This document concerns D,D-heptose 1,7-bisphosphate phosphatase, a bacterial enzyme, and a 64-residue minibinder designed against it.

Target sequence: MQIKALFLDRDGVINSDYDHVFKKEDIKFLEGIFDLVREAKKKGYIVIIVTNQAGIAKKIFSEEEFINLMKWMVKQFLKRNAIIDDYFYCPYHPEFQEIKYKNYKYDRKPYPGMLLKAKYKYNIDMKKSIFIGDKLTDMIAGEKANIGKLIYFNKNKAREYITIDNHYEIKKLI
Starting binder sequence: MIDFREFLFSKLEILKEKAKKRGKDELAEQIEKVLNKKDKEEWDKEEVEEVLHIFIMAMMELEE

Here is the predicted structure of the unmutated complex.
């Protein structure tokens, strides 16, 4: 009845975080990410990206540019037999409150809005689900969404969270 | 099994009344607009996204 999901932050988990990456030429995929997504699909997870994209609110790039990048990114996974089932993004930033995006406050992590939207869209069993993020705001958002396993993808250990900096090691845990 | 749309609309009715009681008239109006989709047979992708967005925003705004 309910399905389980692997939730992934994008920047710092899927690709290197160079602040406001929006061009395909600037995407540097992290080692092991394609293998991890393939294993998740094999294990019966749907795979969903949830990403804060304040560059849209800051007008560093357009929402259209972001969507085109995500279409390209989904294709890159598909070419490697890895499926991204959906993505959710937050164009809002509290310091750049353009009227267009003001109602998206609760999508911005550490609020759980994007995770909850995915939950209701796909009828996800959050307790059987996993969220991998590289920031503490990801972990807090995951807690608020009642995700059963939170993985802090970081070289610096956060004592409250499983901390791993290698996607091949995470693959063993799913 | 609870019908997903019936669940959402029952919650949205409660949230609309809560918004009105707290003087959040713009939020109540946004909720009412999505409630008007109650009897529509099918929602397209944008309508699903809109209803979910309003539901989550209202829930987060009105929770204590």
């Amino acid at each position: 009845m309910q399905i389980k999901a692997l939730f992934l932050d994008r920047d710092g988990v899927i690709n290197s975080d160079y602040d406001h990456v929006f061009k395909k030429e600037d995407i540097k995929f992290l080692e092991g990410i394609f293998d991890l997504v393939r294993e998740a699909k094999k294990k019966g997870y749907i795979v969903i990206i949830v990403t804060n994209q304040a560059g849209i609110a800051k007008k560093i790039f357009s929402e259209e540019e972001f969507i085109n990048l995500m279409k390209w990114m989904v294709k890159q996974f598909l070419k490697r037999n890895a499926i991204i089932d959906d993505y959710f993004y937050c164009p809002y930033h509290p310091e750049f409150q353009e009227i267009k995006y003001k109602n998206y406050k609760y999508d911005r992590k550490p609020y759980p809005g994007m995770l909850l939207k995915a939950k209701y869209k796909y009828n996800i069993d959050m307790k059987k689900s996993i969220f991998i993020g590289d920031k503490l705001t990801d972990m807090i958002a995951g807690e608020k969404a009642n995700i059963g396993k939170l993985i802090y993808f970081n070289k610096n250990k956060a004592r409250e969270y499983i901390t791993i900096d290698n996607h091949y090691e995470i693959k063993k845990l799913i | 099994m609870i019908d997903f749309r019936e669940f959402l609309f029952s919650k949205l009715e409660i949230l609309k009344e809560k918004a009105k009681k707290r003087g959040k008239d713009e939020l109540a109006e946004q909720i009412e607009k999505v409630l008007n989709k109650k009897d529509k047979e099918e929602w397209d992708k944008e309508e699903v996204e809109e209803v979910l967005h309003i539901f989550i925003m209202a829930m987060m705004e009105l929770e204590e």

Everything reported here, structures and outcomes alike, is computed by a structural model rather than measured; the effects are plausible but remain unverified.

## Design 1: E26R with E61K

Following the mutations E to R at position 26 and E to K at position 61, the binder–target complex shows strongly impaired predicted binding relative to the starting design, which remains the running best. In that design, E26 on the binder's helix 2 makes only marginal contact with the target's K102. E61, on helix 3, does more: it hydrogen-bonds to the target's Y106 and packs against it. With both changes in place, the model finds no binding arrangement it can trust, so no new contacts can be read. Both mutations replace an acid with a base, and R26 would bring positive charge towards a lysine, which probably does not help. The two effects cannot be separated here.

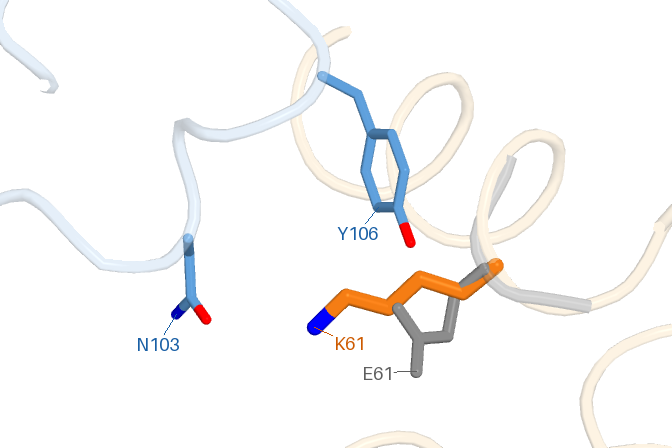
Close-up of E61K, laid onto the earlier design's pose, with the old side chain in gray, the new one in orange and target residues N103 and Y106 in blue. Only one of the repeated predictions is pictured each time, with dashes for its possible hydrogen bonds; the text counts only contacts that most of the models share.

## Design 2: E26A with E61D

The variant of the binder with E to A at position 26 and E to D at position 61 loses much of its predicted affinity, and the running best is unchanged. The starting contacts are the same as before: E26 lies at the edge of the interface near the target's K102, while E61 hydrogen-bonds to and packs against the target's Y106. The model again cannot place the variant with confidence. Aspartate keeps the acid of glutamate but is one carbon shorter, so D61 may not reach Y106 as well. A26 gives up the charge near K102 at the same time, and the share of each mutation stays open.

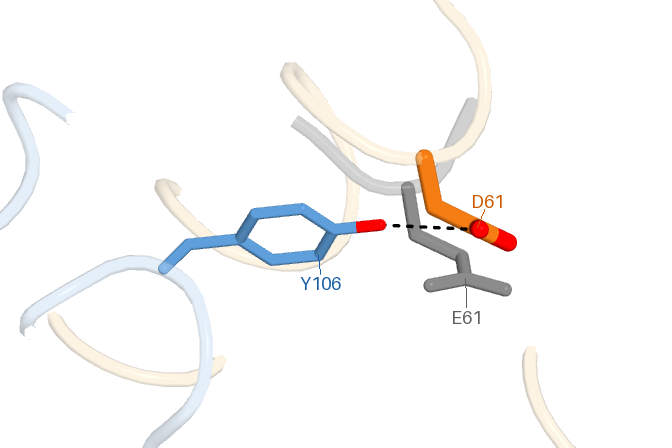
Close-up of E61D beside target residue Y106.

## Design 3: E61L

The affinity of the variant with E to L at position 61 for the target is predicted to decrease sharply, and the running best stands. This mutation comes alone, so the loss belongs to position 61. The binder's E61 offers the target's Y106 both a hydrogen bond and packing. Leucine could in principle still pack, but it cannot form the side-chain hydrogen bond, and no reliable pose emerges for the variant. The likely reading is that a greasy side chain does not make up for the lost polar partner of Y106.

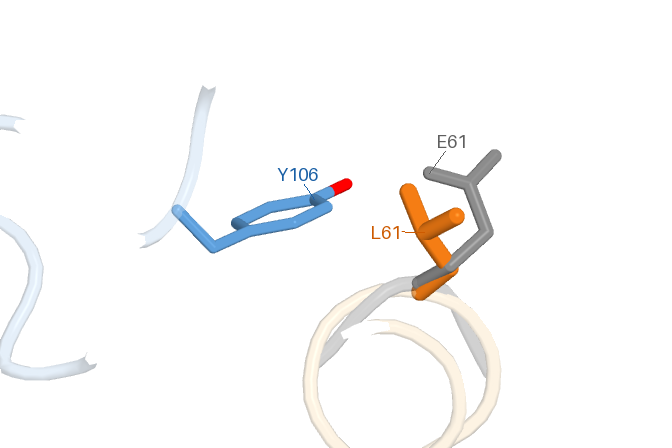
Close-up of E61L, laid onto the earlier design's pose, with target residue Y106.

## Design 4: M60H with E61D

Variant M to H at position 60 with E to D at position 61 on the binder; predicted affinity falls far below that of the running best, which is kept. M60 sits on helix 3, next to E61, and packs against the target's Y106, Y111 and P112. E61 holds Y106 through its hydrogen bond and packing. Neither new side chain can be assigned contacts, because the predicted complex is not well defined. Histidine is more polar than methionine and may suit this largely nonpolar patch poorly, while D61 is again the shorter acid. As the two mutations arrive together, neither can be blamed alone.

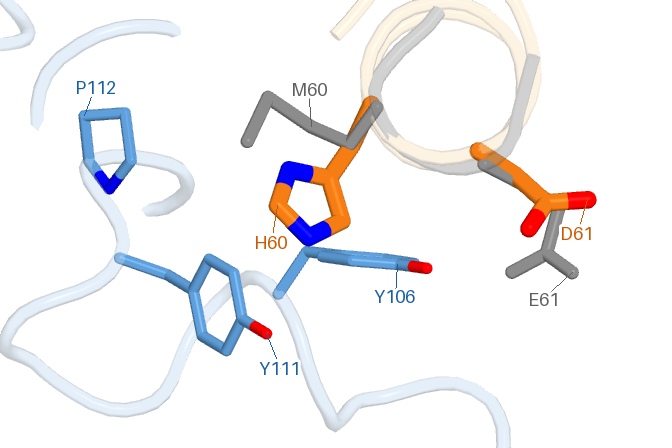
Close-up of M60H and E61D, laid onto the earlier design's pose, with target residues Y106, Y111 and P112.

## Design 5: M60W

Judged against the running best, the predicted hold on the target of the variant with M to W at position 60 is much looser, and the mutation is not carried forward. Here position 60 changes by itself. The binder's M60 is a flexible, medium-sized side chain resting against the target's Y106, Y111 and P112. Tryptophan is also largely nonpolar, yet the model no longer settles on a dependable pose. Since the chemistry is broadly compatible, size is the likelier problem: the large, rigid double ring may be more than this site can hold.

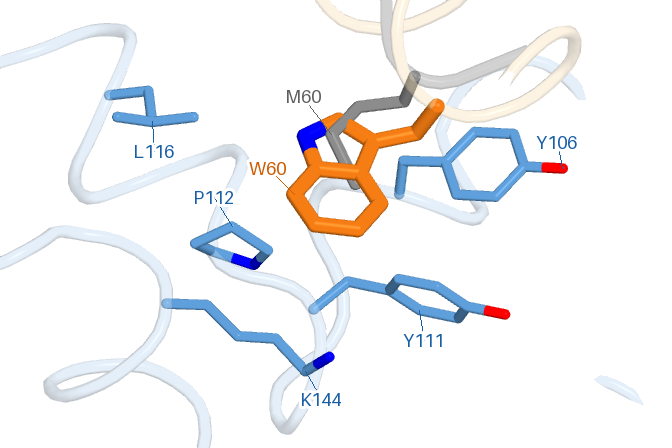
Close-up of M60W with target residues Y106, Y111, P112, L116 and K144.

## Design 6: E26D

Following the mutation E to D at position 26, the binder–target complex shows essentially unchanged predicted binding, so the running best is retained. The binder's E26 has only a marginal contact with the target's K102, and D26 has no steady contact with the target at all. Elsewhere, the binder's Q30 gains a hydrogen bond to the target's N103. The shorter acid probably gives up little because there was little contact to lose.

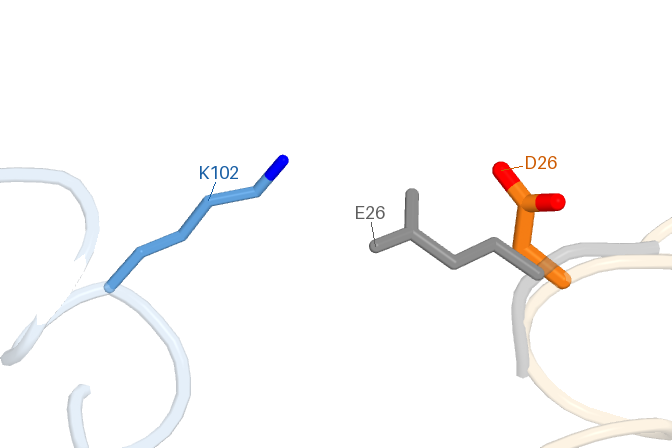
Close-up of E26D near target residue K102.

## Design 7: F4Y with E26L

The variant of the binder with F to Y at position 4 and E to L at position 26 keeps its predicted affinity, about level with the running best, which does not change. F4 lies in the loop at the start of the binder and packs against the target's Y120. Y4 keeps that contact and adds packing against the target's N123. L26 makes no steady contact, whereas E26 had a marginal one with the target's K102. The binder's L8, on helix 1, newly packs against Y120. Tyrosine retains the aromatic ring of phenylalanine, which plausibly explains why the contact with Y120 survives. The added contacts do not translate into a predicted gain.

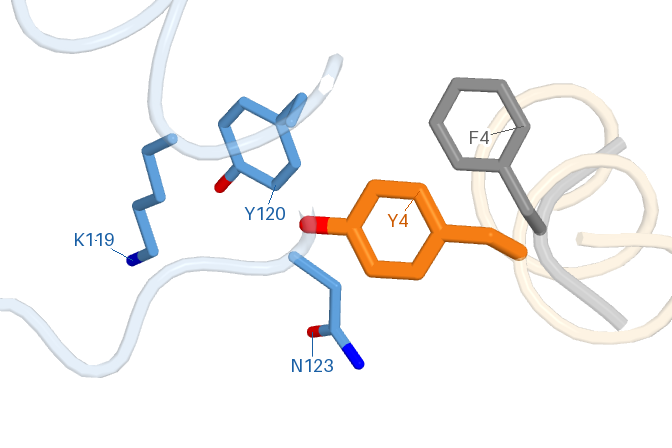
Close-up of F4Y with target residues K119, Y120 and N123.

## Design 8: H53L with E61F

The affinity of the variant with H to L at position 53 and E to F at position 61 for the target is predicted to decrease sharply; the running best stays in place. H53, on helix 3, is a polar anchor in the starting design. Its side chain hydrogen-bonds to the backbone of the target's N103 and to the target's K117, and it packs against N103, Y104 and K117. E61 contributes its hydrogen bond and packing to Y106. The variant has no confidently predicted pose. Both replacements are nonpolar and cannot supply the side-chain hydrogen bonds, which probably contributes to the loss, though the pair does not show which position matters more.

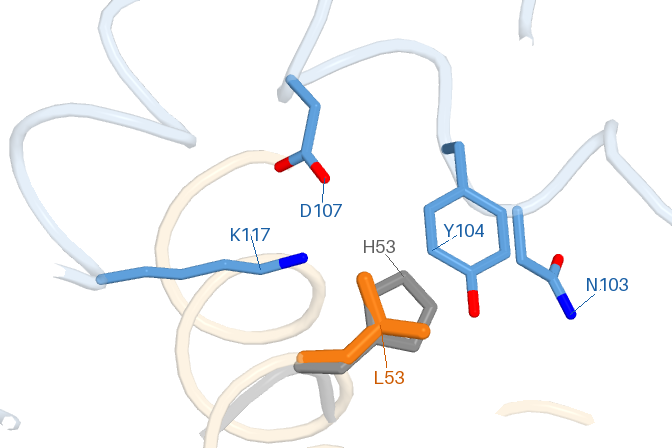
Close-up of H53L, laid onto the earlier design's pose, with target residues N103, Y104, D107 and K117.

## Design 9: F55I with M57F

Variant F to I at position 55 with M to F at position 57 on the binder; predicted affinity roughly matches that of the running best, which is left as it was. Both positions are on helix 3. F55 packs against the target's Y120, and I55 loses that contact. M57 packs against the target's N103, and F57 keeps this while adding the target's Y106. Around them, the binder's F4 shifts its packing from Y120 to K121, and M59 begins to pack against Y120. Gains and losses may offset one another: the aromatic ring removed at 55 is matched by one added at 57, on a different part of the surface.

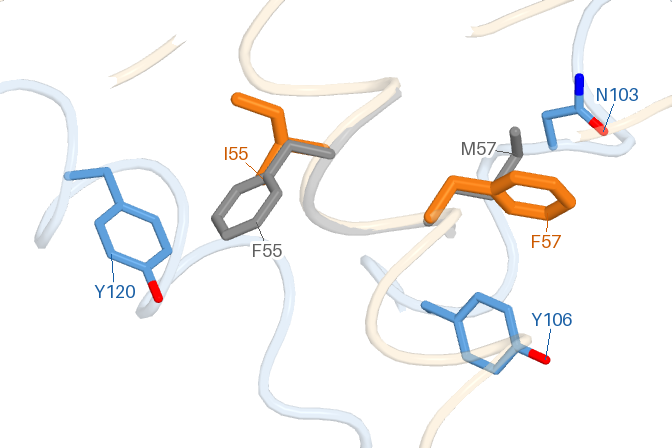
Close-up of M57F and F55I with target residues N103, Y106 and Y120.

## Design 10: F4Y with M60F

Judged against the running best, the predicted hold on the target of the variant with F to Y at position 4 and M to F at position 60 is firmer, and this design becomes the new running best. Y4 keeps the packing of F4 against the target's Y120, and adds both packing and a hydrogen bond to the target's N123. F60 keeps all the contacts of M60, with the target's Y106, Y111 and P112, and extends to L116. One contact is lost, between the binder's I56 and the target's G113. A flat aromatic ring smaller than tryptophan's seems to suit the patch at position 60, while the hydroxyl of tyrosine adds polarity near N123. Credit is shared, since neither mutation is tested alone.

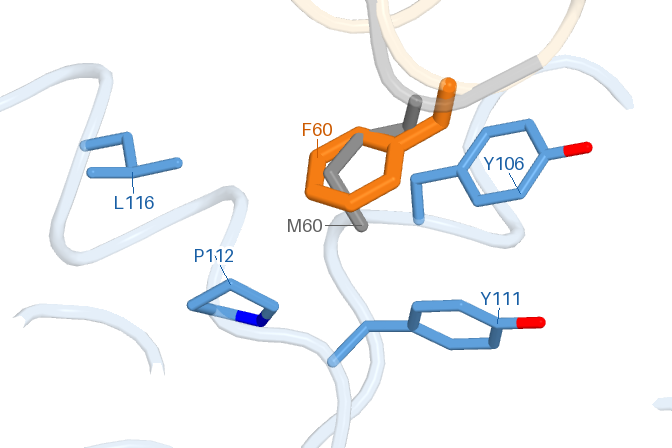
Close-up of M60F with target residues Y106, Y111, P112 and L116.

## Design 11: H53K with M57Y

Following the mutations H to K at position 53 and M to Y at position 57, the binder–target complex shows improved predicted binding, and the pair is carried forward in a new running best. In the preceding design, H53 packs against the target's N103 and Y104 and hydrogen-bonds to K117. K53 keeps the packing but not the hydrogen bond, as might be expected when one lysine faces another. M57 touches only N103, whereas Y57 packs against the target's K102, N103 and Y106. The binder's E26 now forms a salt bridge with K102, V48 packs against K121 and L52 against K117. In exchange, F60 loses its packing with Y111, and E61 its packing with Y106. The broader reach of Y57 is a plausible source of the gain, but the pair does not isolate it.

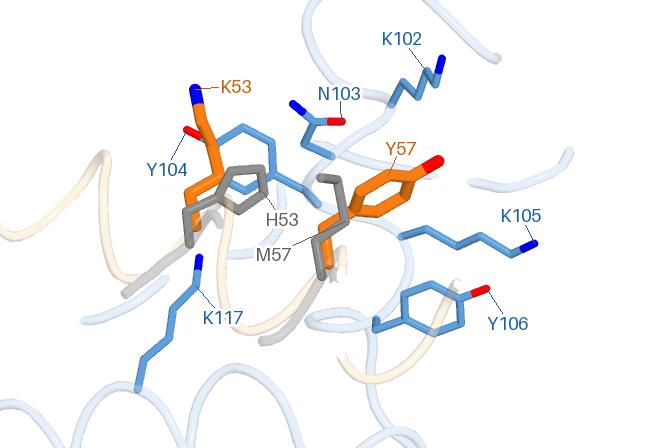
Close-up of H53K and M57Y with target residues K102, N103, Y104, K105, Y106 and K117.

## Design 12: L52W

The variant of the binder with L to W at position 52 loses much of its predicted affinity, and the running best is kept. L52, on helix 3, packs against the target's K117 and K121. For W52 the model gives no pose firm enough to describe contacts. Tryptophan is far bulkier than leucine, and the site probably lacks room for it.

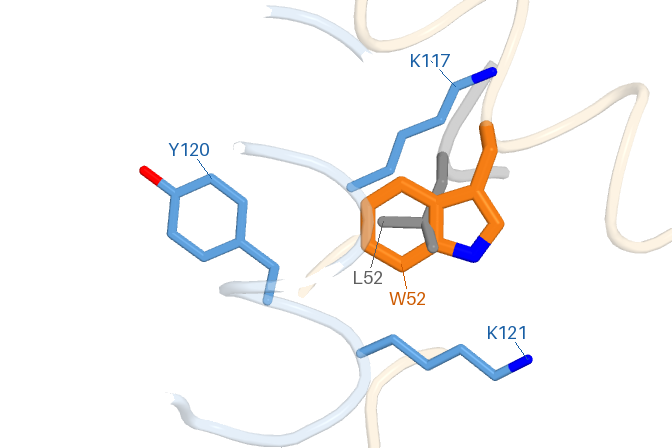
Close-up of L52W with target residues K117, Y120 and K121.

## Design 13: I2Y with I56V

The affinity of the variant with I to Y at position 2 and I to V at position 56 for the target is predicted to be maintained, and the running best does not move. I2, in the binder's opening loop, has no steady contact with the target. Y2 gains packing against the target's N123, and its side chain hydrogen-bonds to the backbone of Y120. On helix 3, I56 packs against the target's G113, L116, K117 and Y120; the smaller V56 keeps only G113 and K117. The binder's E61 regains packing against Y106, while Y4 loses its packing against Y120. New contacts in the loop may compensate for those the shorter valine gives up.

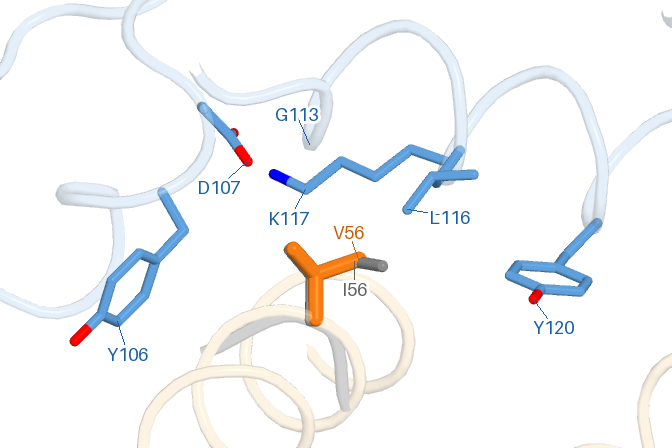
Close-up of I56V with target residues Y106, D107, G113, L116, K117 and Y120.

## Design 14: L8V with E17A

Variant L to V at position 8 with E to A at position 17 on the binder; predicted affinity is about equal to that of the running best, which remains. Both positions are on helix 1. L8 packs against the target's Y120, and V8 does the same. Position 17 has no steady contact with the target before or after the change. The binder's Y4 gains a hydrogen bond to the target's Q2. Valine is slightly smaller than leucine but equally nonpolar, which fits the preserved contact.

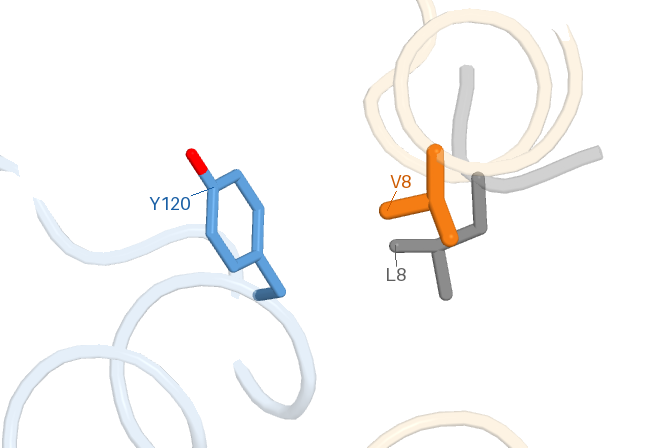
Close-up of L8V with target residue Y120.

## Design 15: I54L with F55Q

Judged against the running best, the predicted hold on the target of the variant with I to L at position 54 and F to Q at position 55 is much looser, and neither mutation is kept. The binder's I54 makes only marginal contact with the target's N103, while its neighbor F55 packs against the target's Y120. The variant's pose is too uncertain to show what replaces these contacts. Glutamine puts a polar amide where a nonpolar ring met Y120, a likely disadvantage, but the accompanying change at 54 leaves the cause unproven.

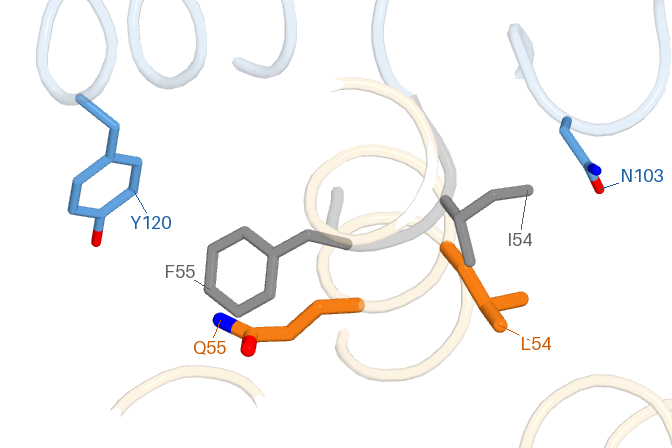
Close-up of F55Q and I54L with target residues N103 and Y120.

## Design 16: L8V

Following the mutation L to V at position 8, the binder–target complex shows essentially unchanged predicted binding, and the running best holds. This time the valine comes without a partner. L8 packs against the target's Y120, but V8 has no steady contact with the target. The shorter side chain may simply fall short, and the contact appears to be one the interface can spare.

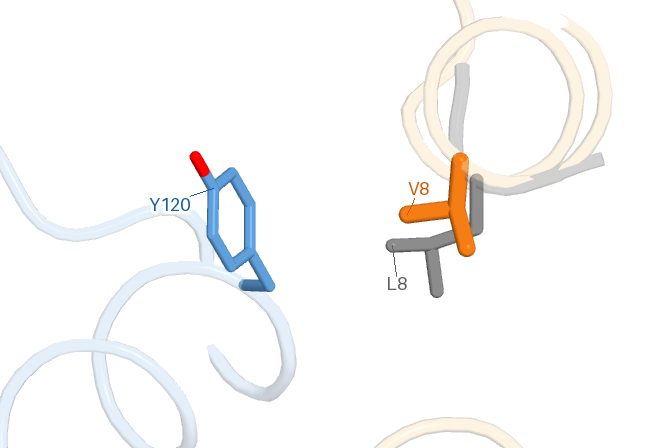
Close-up of L8V with target residue Y120.

## Design 17: V51I

The variant of the binder with V to I at position 51 gains a large amount of predicted affinity and becomes the new running best. V51 is on helix 3 but has no steady contact with the target, and neither has I51. The changes appear elsewhere: the binder's M1 and L52 now pack against the target's Y120, and F60 packs against Y111, while I56 loses G113. Isoleucine is one carbon larger than valine, so the effect may be an indirect one, passed through the binder's own packing. The contacts alone do not explain its size.

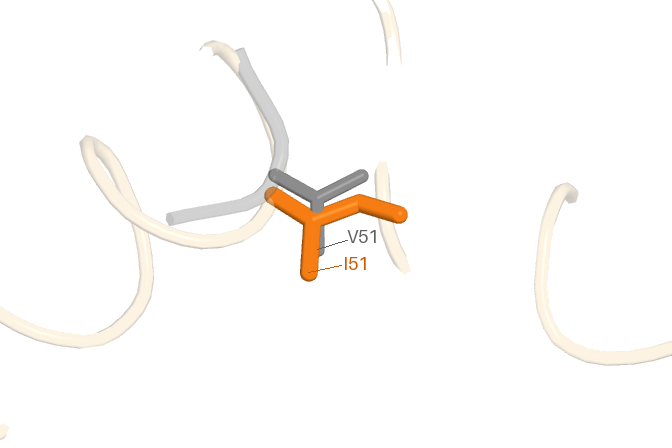
Close-up of V51I, where no target residue is near enough to be drawn.

## Design 18: I56L

The affinity of the variant with I to L at position 56 for the target is predicted to decrease sharply, so the running best is retained. I56 packs against the target's L116 and K117, and L56 keeps both contacts. The losses are in the binder's opening loop: M1 no longer packs against the target's Y120 or forms its backbone-to-backbone hydrogen bond with K121, and D3 no longer packs against N123. Leucine has the same size as isoleucine but branches at a different point, and that difference in shape may disturb the fit. How it reaches the loop is not evident from the contacts.

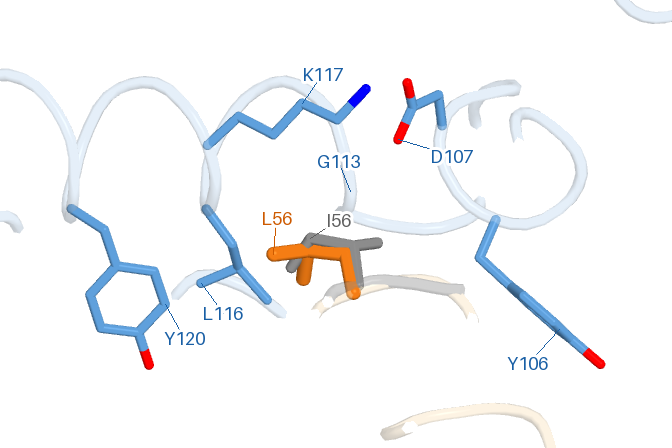
Close-up of I56L with target residues Y106, D107, G113, L116, K117 and Y120.

## Final design

The overall best is the design reached with V51I. It carries F4Y, V51I, H53K, M57Y and M60F, and its predicted binding is far better than that of the starting design, with a confidently modelled interface.

Final binder sequence: MIDYREFLFSKLEILKEKAKKRGKDELAEQIEKVLNKKDKEEWDKEEVEEILKIFIYAMFELEE

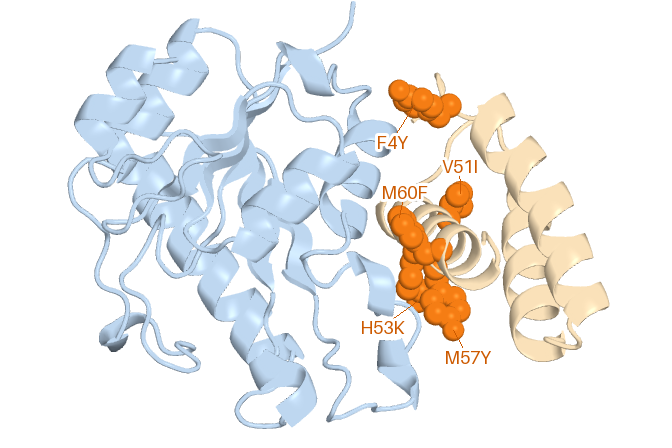
The whole final complex, with the target in pale blue, the binder in pale orange and the side chains that differ from the start as orange spheres.

## What this target wants from a binder

The predictions favor a binder whose helix 3 carries most of the interface, supported by the opening loop and helix 1. At position 61, they favor glutamate, which pairs with the target's Y106. Leucine alone is predicted to be costly there, and lysine, aspartate and phenylalanine appear only in weakened combinations. Position 60 favors a mid-sized nonpolar side chain against Y106, Y111, P112 and L116: phenylalanine belongs to an improved pair, whereas tryptophan alone is strongly disfavored.

Position 57 appears to welcome an aromatic that spans K102, N103 and Y106, and position 53 accepts lysine packed against N103 and Y104, although these two mutations were improved only as a pair. Position 52 favors leucine over tryptophan. Position 56 favors isoleucine over leucine, and valine is tolerated alongside a change at position 2. Near Y120, position 55 seems better kept nonpolar, while position 8 is forgiving. Tyrosine at position 4 can reach both Y120 and N123, but its own contribution is unresolved.

An acid at position 26 can pair with K102, though aspartate in its place made little difference in the starting design. Finally, isoleucine at position 51 shows that a residue without target contact can matter greatly in the predictions. What they advise against is excess bulk at positions 52 and 60, and the loss of the acid at position 61.